# A nanobody interface on an ArsR family regulator

A tryptophan, set in a loop with a glycine–proline pair and several acidic helix residues nearby, marked the binding site on the target, an ArsR family transcriptional regulator from Actinomycetota. Every structure and every effect on binding described here was computed by a predictive model, and none was measured.

Target sequence: MTTAIAALTDDHCRALAKVAERPRRHDRLVVDLSDDLPGAGATDRGAEALVWLDAHGLASGPSSALGVWQLTSRGRAMLGQVQSRVGGQ

Starting nanobody: QVQLVESGGGSVQAGGSLRLSCAASGTTLSNGIMGWFRQAPGKEREGVAALSVRDGSTYYADSVKGRFTVSLDNAKNTVYLQMNSLKPEDTALYYCAANRFDTRLTLNPRMYAYWGQGTQVTVSA

Backbone model:
């Protein structure tokens, strides 16, 4: 994985954390993530962030309506780096 | 992961027809959306058509409405783009793309995680 922590936007970081909290189906995850995103277009931005995580190998989206989102090993490592930098703020 | 392979591109005179195919492998398509995009030299990639895998609903860019039809063959795990009444302006590299998990139709390329390599369509005046 060559994705550096500096390439992550705030939306990406929030999406990583939201995926990590617990398994959720896609529709629920978009809603829950969107509730945490400040500003306009939160639903679209949340959905785009999840697509970005899947495309970059940080999270794995479900292939069916009943499947759940999970972080990959790389996504878990990246989230650890992000959370370490933020210090729980 | 999903692998997408386009075929069916080629050269045709204006007014002609072509059918593009996009075979999906690596997983069975059972949810999400499939899209067709195109990019002409020096231009931004633009959305052409989208299809919901679950319910077969479709959405088209205004520039292709009435001329192009997107469809899905679930048994073959293959999406098609039937292109009729082709114009020189349709000349482009055509890409198939997929999102396995979102069901909202969109022509926004940022909503698609998996992309094919593209197939060239050339329409002569």
């Amino acid at each position: 994985m060559t994705t550096a922590i500096a390439a992550l936007t705030d939306d990406h970081c929030r999406a990583l954390a939201k995926v990590a909290e617990r398994p959720r189906r896609h529709d629920r995850l978009v809603v829950d993530l969107s509730d945490d995103l400040p500003g306009a277009g939160a639903t679209d931005r949340g959905a785009e962030a999840l697509v970005w995580l899947d495309a970059h190998g940080l999270a794995s989206g479900p292939s069916s309506a009943l499947g759940v989102w999970q972080l990959t090993s790389r996504g878990r490592a990246m989230l650890g780096q992000v959370q370490s930098r933020v210090g729980g703020q | 992961q999903v692998q997408l392979v386009e075929s069916g591109g080629g050269s045709v005179q204006a007014g002609g027809s072509l059918r593009l195919s996009c075979a999906a492998s690596g997983t069975t398509l059972s949810n999400g959306i499939m899209g067709w995009f195109r990019q002409a030299p020096g231009k931004e990639r633009e959305g052409v058509a989208a299809l919901s895998v679950r319910d077969g609903s479709t959405y088209y860019a205004d520039s292709v409405k009435g001329r192009f039809t997107v469809s899905l063959d679930n048994a073959k795990n293959t999406v098609y783009l039937q292109m009729n009444s082709l114009k020189p302006e349709d000349t482009a590299l055509y890409y198939c793309a997929a999102n396995r998990f979102d069901t909202r139709l969109t022509l926004n390329p940022r909503m698609y995680a998996y992309w094919g390599q593209g197939t060239q369509v050339t329409v002569s005046a």

Residues were numbered sequentially along each chain, without an antibody numbering scheme. Each variant was made from the incumbent, the best design up to that point, and compared with it.

In the starting model, CDR3 supplied most of the interface. Binder F101 lay against the target tryptophan, W69, and against H26, V51, D54, G61 and P62. Binder R100, R104 and R110 formed salt bridges with target D54, D44 and E48, respectively, while CDR1 reached the target loop at S63 and S64.

## CDR3 along the helix bearing target E48

Variant 1 combined the CDR3 swaps N108→F and Y112→F and was expected to reduce affinity sharply. Binder N108 had formed a hydrogen bond with target E48, while Y112 only grazed target V51. The variant could not be placed reliably on the target. A phenyl ring cannot replace an amide as a hydrogen-bond donor, which offered one explanation, but the two swaps were not separated.

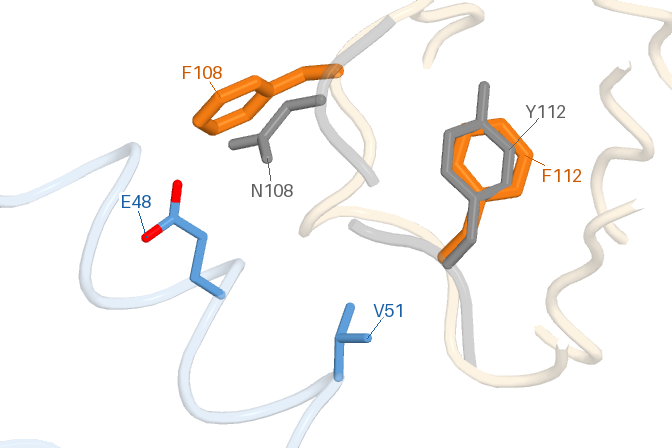
N108→F and Y112→F near target E48 and V51, with old side chains in gray, new ones in orange and target residues in blue. These views use one predicted model apiece and draw its polar contacts as dashes; the text follows the consensus of the predictions, so the two can differ.

M111→F, also in CDR3, was expected to reduce affinity. The methionine had rested against target A47, E48 and V51, whereas the ring lay against D44 and A47. Elsewhere, binder S30 and R100 lost hydrogen bonds to the target loop's backbone, and N31 and D102 gained others. The rigid ring apparently fitted the helix less well than the flexible methionine and shifted the binder.

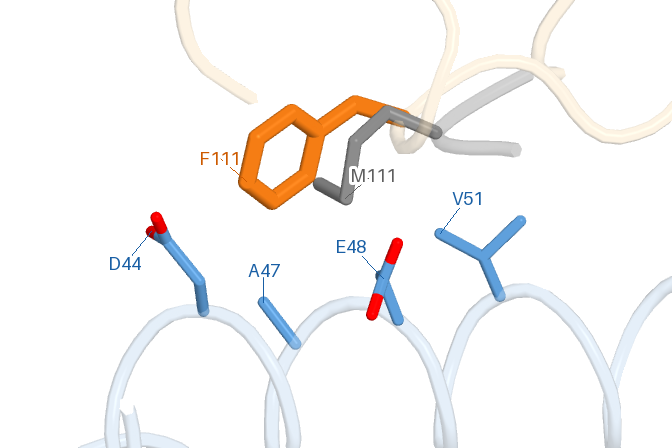
M111→F with target D44, A47, E48 and V51.

## The edges of the interface

Variant 3 carried I33→L in CDR1, a swap expected to reduce affinity. Neither side chain made lasting contact with the target, yet binder R100 lost its hydrogen bond to target S63, and binder D102 lost contact with target H26. Moving the side chain's branch point may have altered the packing that supported CDR3.

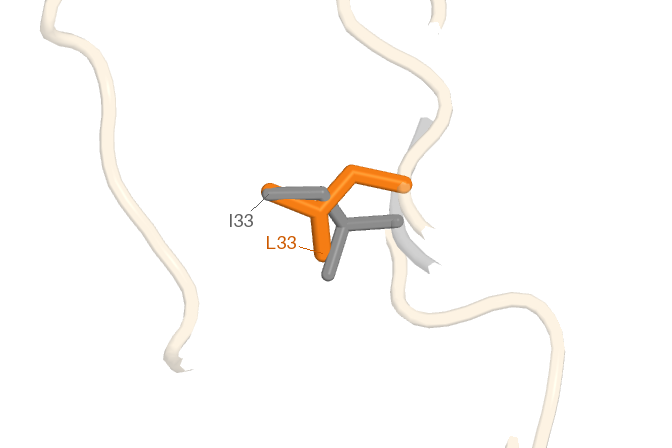
I33→L, with no target residue near enough to be drawn.

Pairing R54→M in CDR2 with Y112→V in CDR3 was expected to reduce affinity. Binder R54 had brushed target A65, and the methionine found no regular partner. The valine, like the tyrosine before it, only skimmed target V51. These marginal contacts did not explain the result.

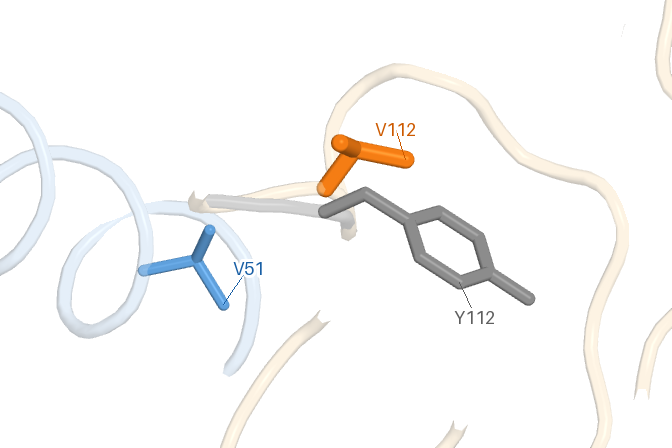
Y112→V beside target V51.

## CDR3 at the acidic residues and target W69

Variant 5 introduced R104→P and N108→L into CDR3 and was expected to reduce affinity greatly. The original side chains had provided a salt bridge to target D44 and a hydrogen bond to target E48, and neither replacement could do the same. No dependable binding pose emerged. The loss of polar partners for these acidic residues, backbone strain from proline, or both could have been responsible.

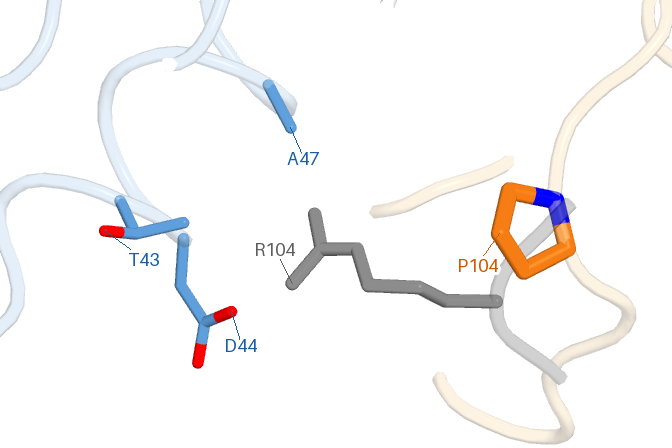
R104→P with target T43, D44 and A47.

Together, the CDR3 swaps F101→G and N108→R were expected to reduce affinity substantially. Glycine removed the ring that had sat among target H26, V51, P62 and W69, and the variant's position on the target became uncertain. Arginine could in principle pair with target E48, but it is much longer than the asparagine that had bonded there. Its own effect was not isolated.

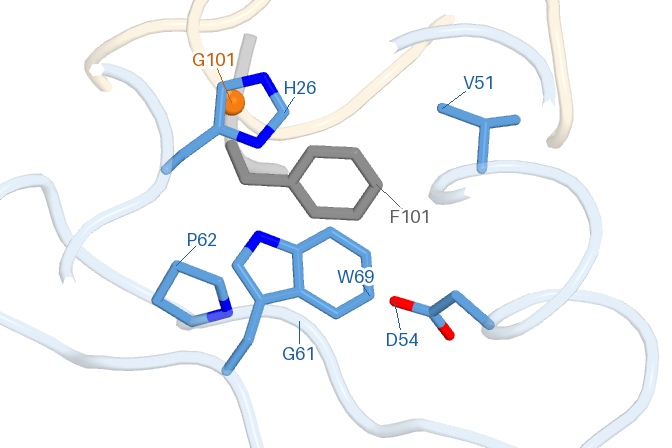
F101→G with target H26, V51, D54, G61, P62 and W69.

Variant 7 made the single swap F101→H, which was expected to reduce affinity markedly. Where phenylalanine had packed between the target's helix and loop residues, histidine gave no reliable complex. Histidine keeps an aromatic ring but is smaller and more polar, so the pocket at target W69 appeared to need hydrophobic bulk as well as a flat shape.

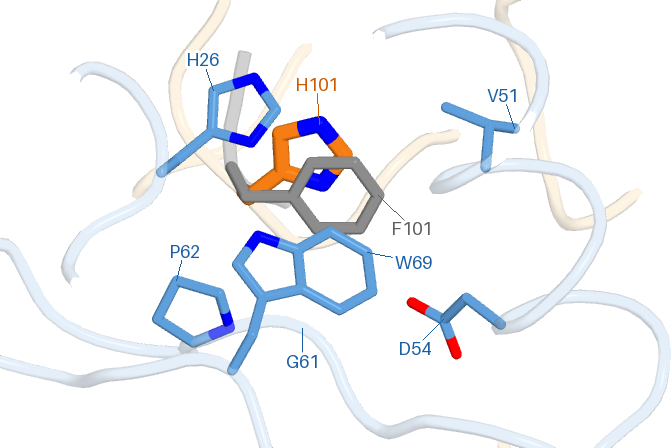
F101→H with target H26, V51, D54, G61, P62 and W69.

## Polar contacts around the pocket

The combination of S30→A in CDR1 and D102→P in CDR3 was expected to reduce affinity. Alanine gave up the serine's hydrogen bond to the backbone of target S63. Binder D102 had both packed against and hydrogen-bonded to target H26, whereas proline bonded to it only through the backbone. Binder N31 gained a bond to the S63 backbone, but R100 lost its bond to that residue. Either swap could have accounted for the decline.

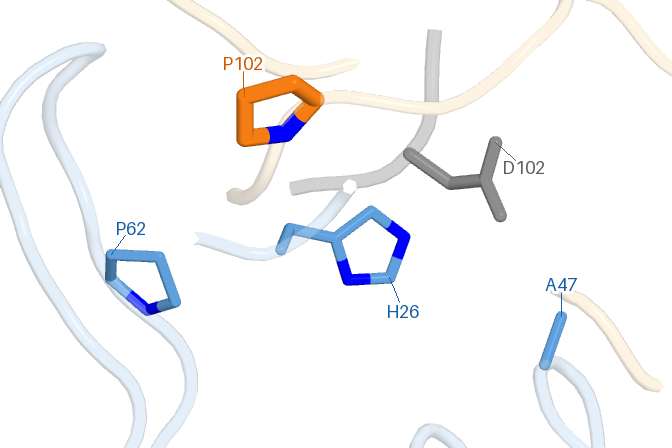
D102→P with target H26, A47 and P62.

In variant 9, R104→P and R110→S in CDR3 were expected to reduce affinity severely. The arginines had formed salt bridges with target D44 and E48, and R110 had also lain along E48. The model found no trustworthy arrangement without them. This was consistent with a need for positive charge opposite the acidic helix, although proline might also have distorted CDR3.

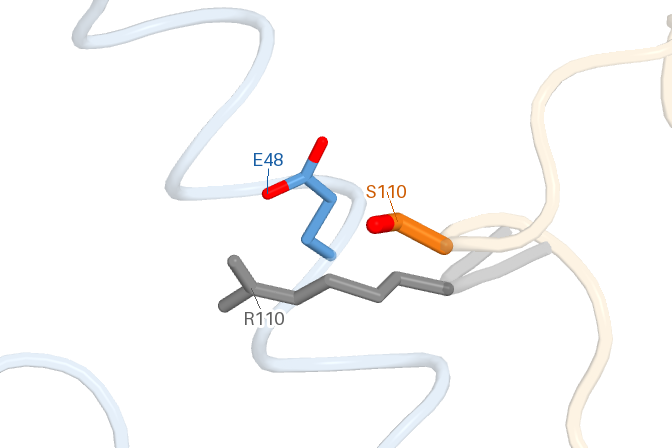
R110→S beside target E48.

The CDR1 swap N31→I was expected to reduce affinity. Asparagine had rested on target S64, while isoleucine made no persistent contact. Binder R100 also lost its hydrogen bond to target S63, and binder D102 parted from target H26. A branched, nonpolar side chain probably suited this serine-rich loop poorly.

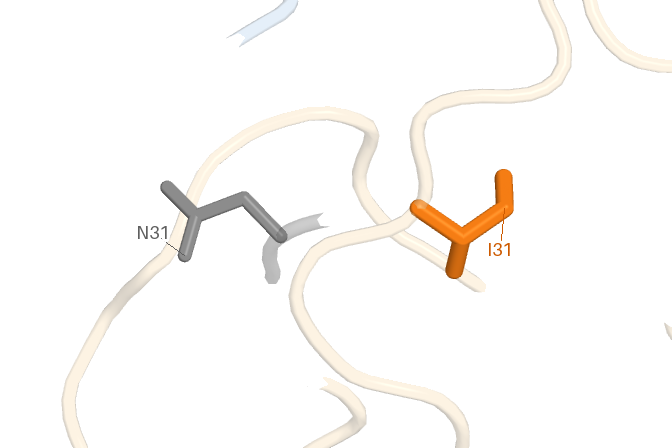
N31→I, with the old binder overlaid on the new pose and no target residue near enough to be drawn.

## The target loop and the adjoining helix

Variant 11 placed R54→P in CDR2 and was expected to enhance affinity. The arginine had made only glancing contact with target A65, and the proline had no stable partner, so contacts did not account for the gain. Proline may have restrained CDR2 in a favorable shape, which the methionine tried earlier alongside Y112→V would not have done. This variant became the incumbent, and P54 was carried forward.

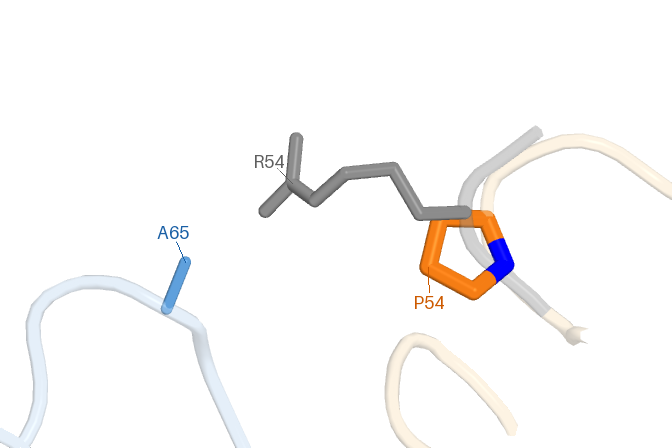
R54→P near target A65.

On that background, N108→L alone was expected to reduce affinity strongly. Leucine is close to asparagine in size, but it lost the hydrogen bond from CDR3 to target E48 and made no lasting contact in its place. Hydrogen bonds from binder S30, R100 and D102 to target S63, G61 and H26, respectively, also disappeared, although N31 gained contacts with the loop. The amide therefore seemed to help position the whole binder, in line with the poor predictions for the earlier paired swaps that removed it.

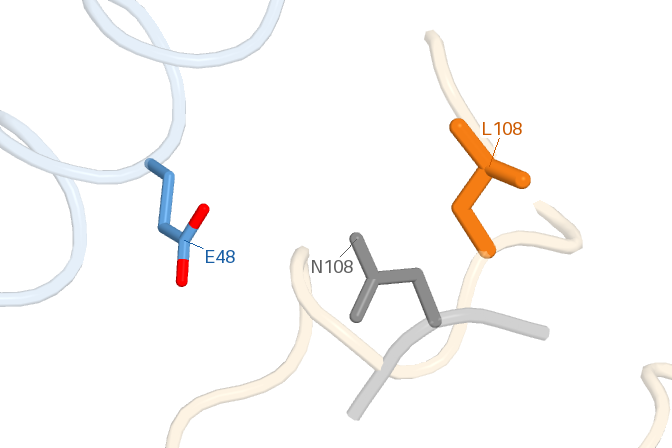
N108→L beside target E48.

Variant 13 joined S30→Q in CDR1 with Y114→Q in CDR3, and the pair was expected to enhance affinity. Q30 lost the serine's hydrogen bond to the target backbone and only brushed S63 and S64. Q114 kept the hydrogen bond to target D54, suggesting that this position needed a polar group more than a ring. No new bond explained the gain, and neither swap could be credited alone. Both were retained with P54 in the new incumbent.

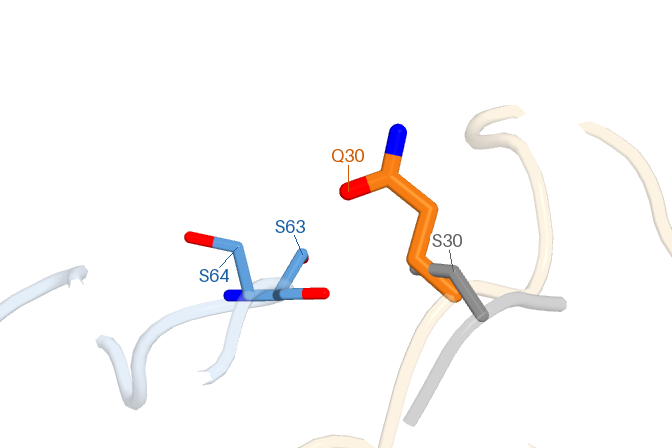
S30→Q with target S63 and S64.

## CDR3 around target V51 and D54

Q30→L in CDR1, made with A113→L in CDR3, was expected to reduce affinity greatly. In the incumbent, Q30 lay at the fringe of the target loop, and A113 sat against target D54, having touched A55 in the starting model. The variant had no well-defined pose. Leucine at 113 may have crowded an aspartate that also bonded to binder R100 and Q114, though a contribution from position 30 could not be excluded.

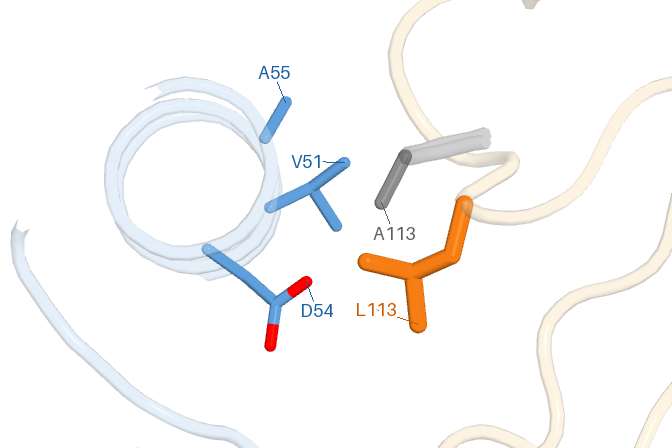
A113→L with target V51, D54 and A55.

Variant 15, carrying F101→I in CDR3, was expected to reduce affinity sharply. Isoleucine still touched target H26, G61, P62 and W69 but no longer reached V51 or D54. Binder N31 left target S64, and binder R100 and Q114 lost their hydrogen bonds to target S63 and D54, respectively. Taken with the histidine result, this suggested that the pocket required both the nonpolar character and the reach of a phenyl ring.

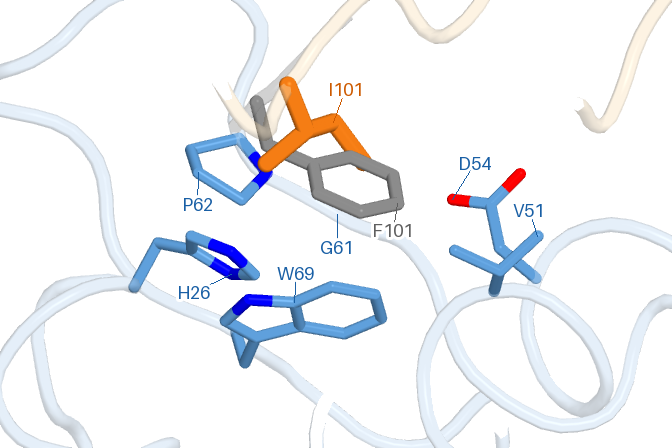
F101→I with target H26, V51, D54, G61, P62 and W69.

The adjacent CDR3 swaps N99→F and R100→K were expected to reduce affinity by a wide margin. N99 had scarcely reached target V51, whereas F99 packed against V51, D54 and W69, the same residues that binder F101 now lost. K100 preserved the salt bridge to target D54, but exchanged the arginine's hydrogen bonds to the G61 backbone and S63 for a bond to S60 and packing against G61. The added ring appeared to compete with F101, although the altered loop contacts may also have mattered.

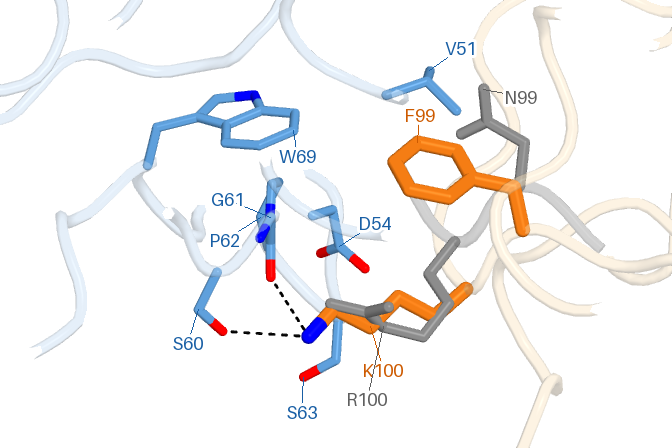
N99→F and R100→K with target V51, D54, the S60–S63 loop segment and W69.

## The complete interface

The best design was variant 13, which differed from the start by S30→Q, R54→P and Y114→Q. Together these swaps were expected to enhance affinity greatly over the starting nanobody, and the interface was modelled with confidence.

Final nanobody: QVQLVESGGGSVQAGGSLRLSCAASGTTLQNGIMGWFRQAPGKEREGVAALSVPDGSTYYADSVKGRFTVSLDNAKNTVYLQMNSLKPEDTALYYCAANRFDTRLTLNPRMYAQWGQGTQVTVSA

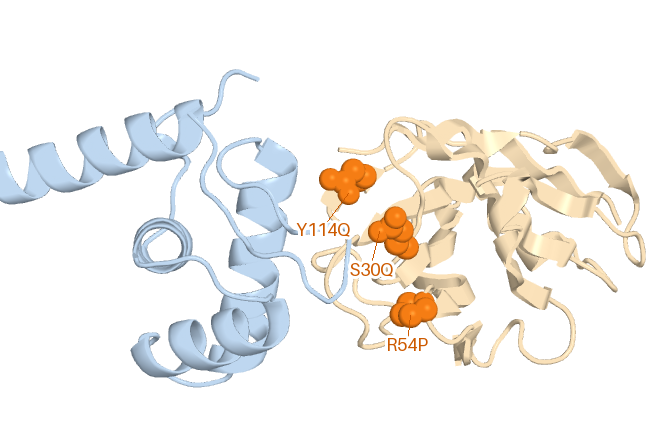
The final complex, with the target in pale blue, the binder in pale orange and side chains that differ from the start as orange spheres.

The predictions favored a CDR3 built around phenylalanine at 101, spanning the pocket from target V51 and D54 to H26, P62 and W69. Polar residues surrounded this anchor. Binder R100 linked target D54 to the loop, D102 engaged target H26, and N108 and R110 held target E48, with a single swap supporting the importance of the amide at 108. The starting salt bridge between binder R104 and target D44 was absent from the final interface, and R104 was never changed alone, so its role remained uncertain.

Along the helix, the preferred design had a flexible methionine at 111, a small residue at 113 and a hydrogen-bonding side chain at 114. Outside CDR3, it kept N31 and I33 and benefited from proline at 54. The predictions argued against a smaller or more polar residue at 101, a rigid ring at 111, and nonpolar replacements for N31 or N108. Paired swaps also cautioned, less conclusively, against adding bulk at 99 or 113 and against removing the arginines that faced the acidic helix.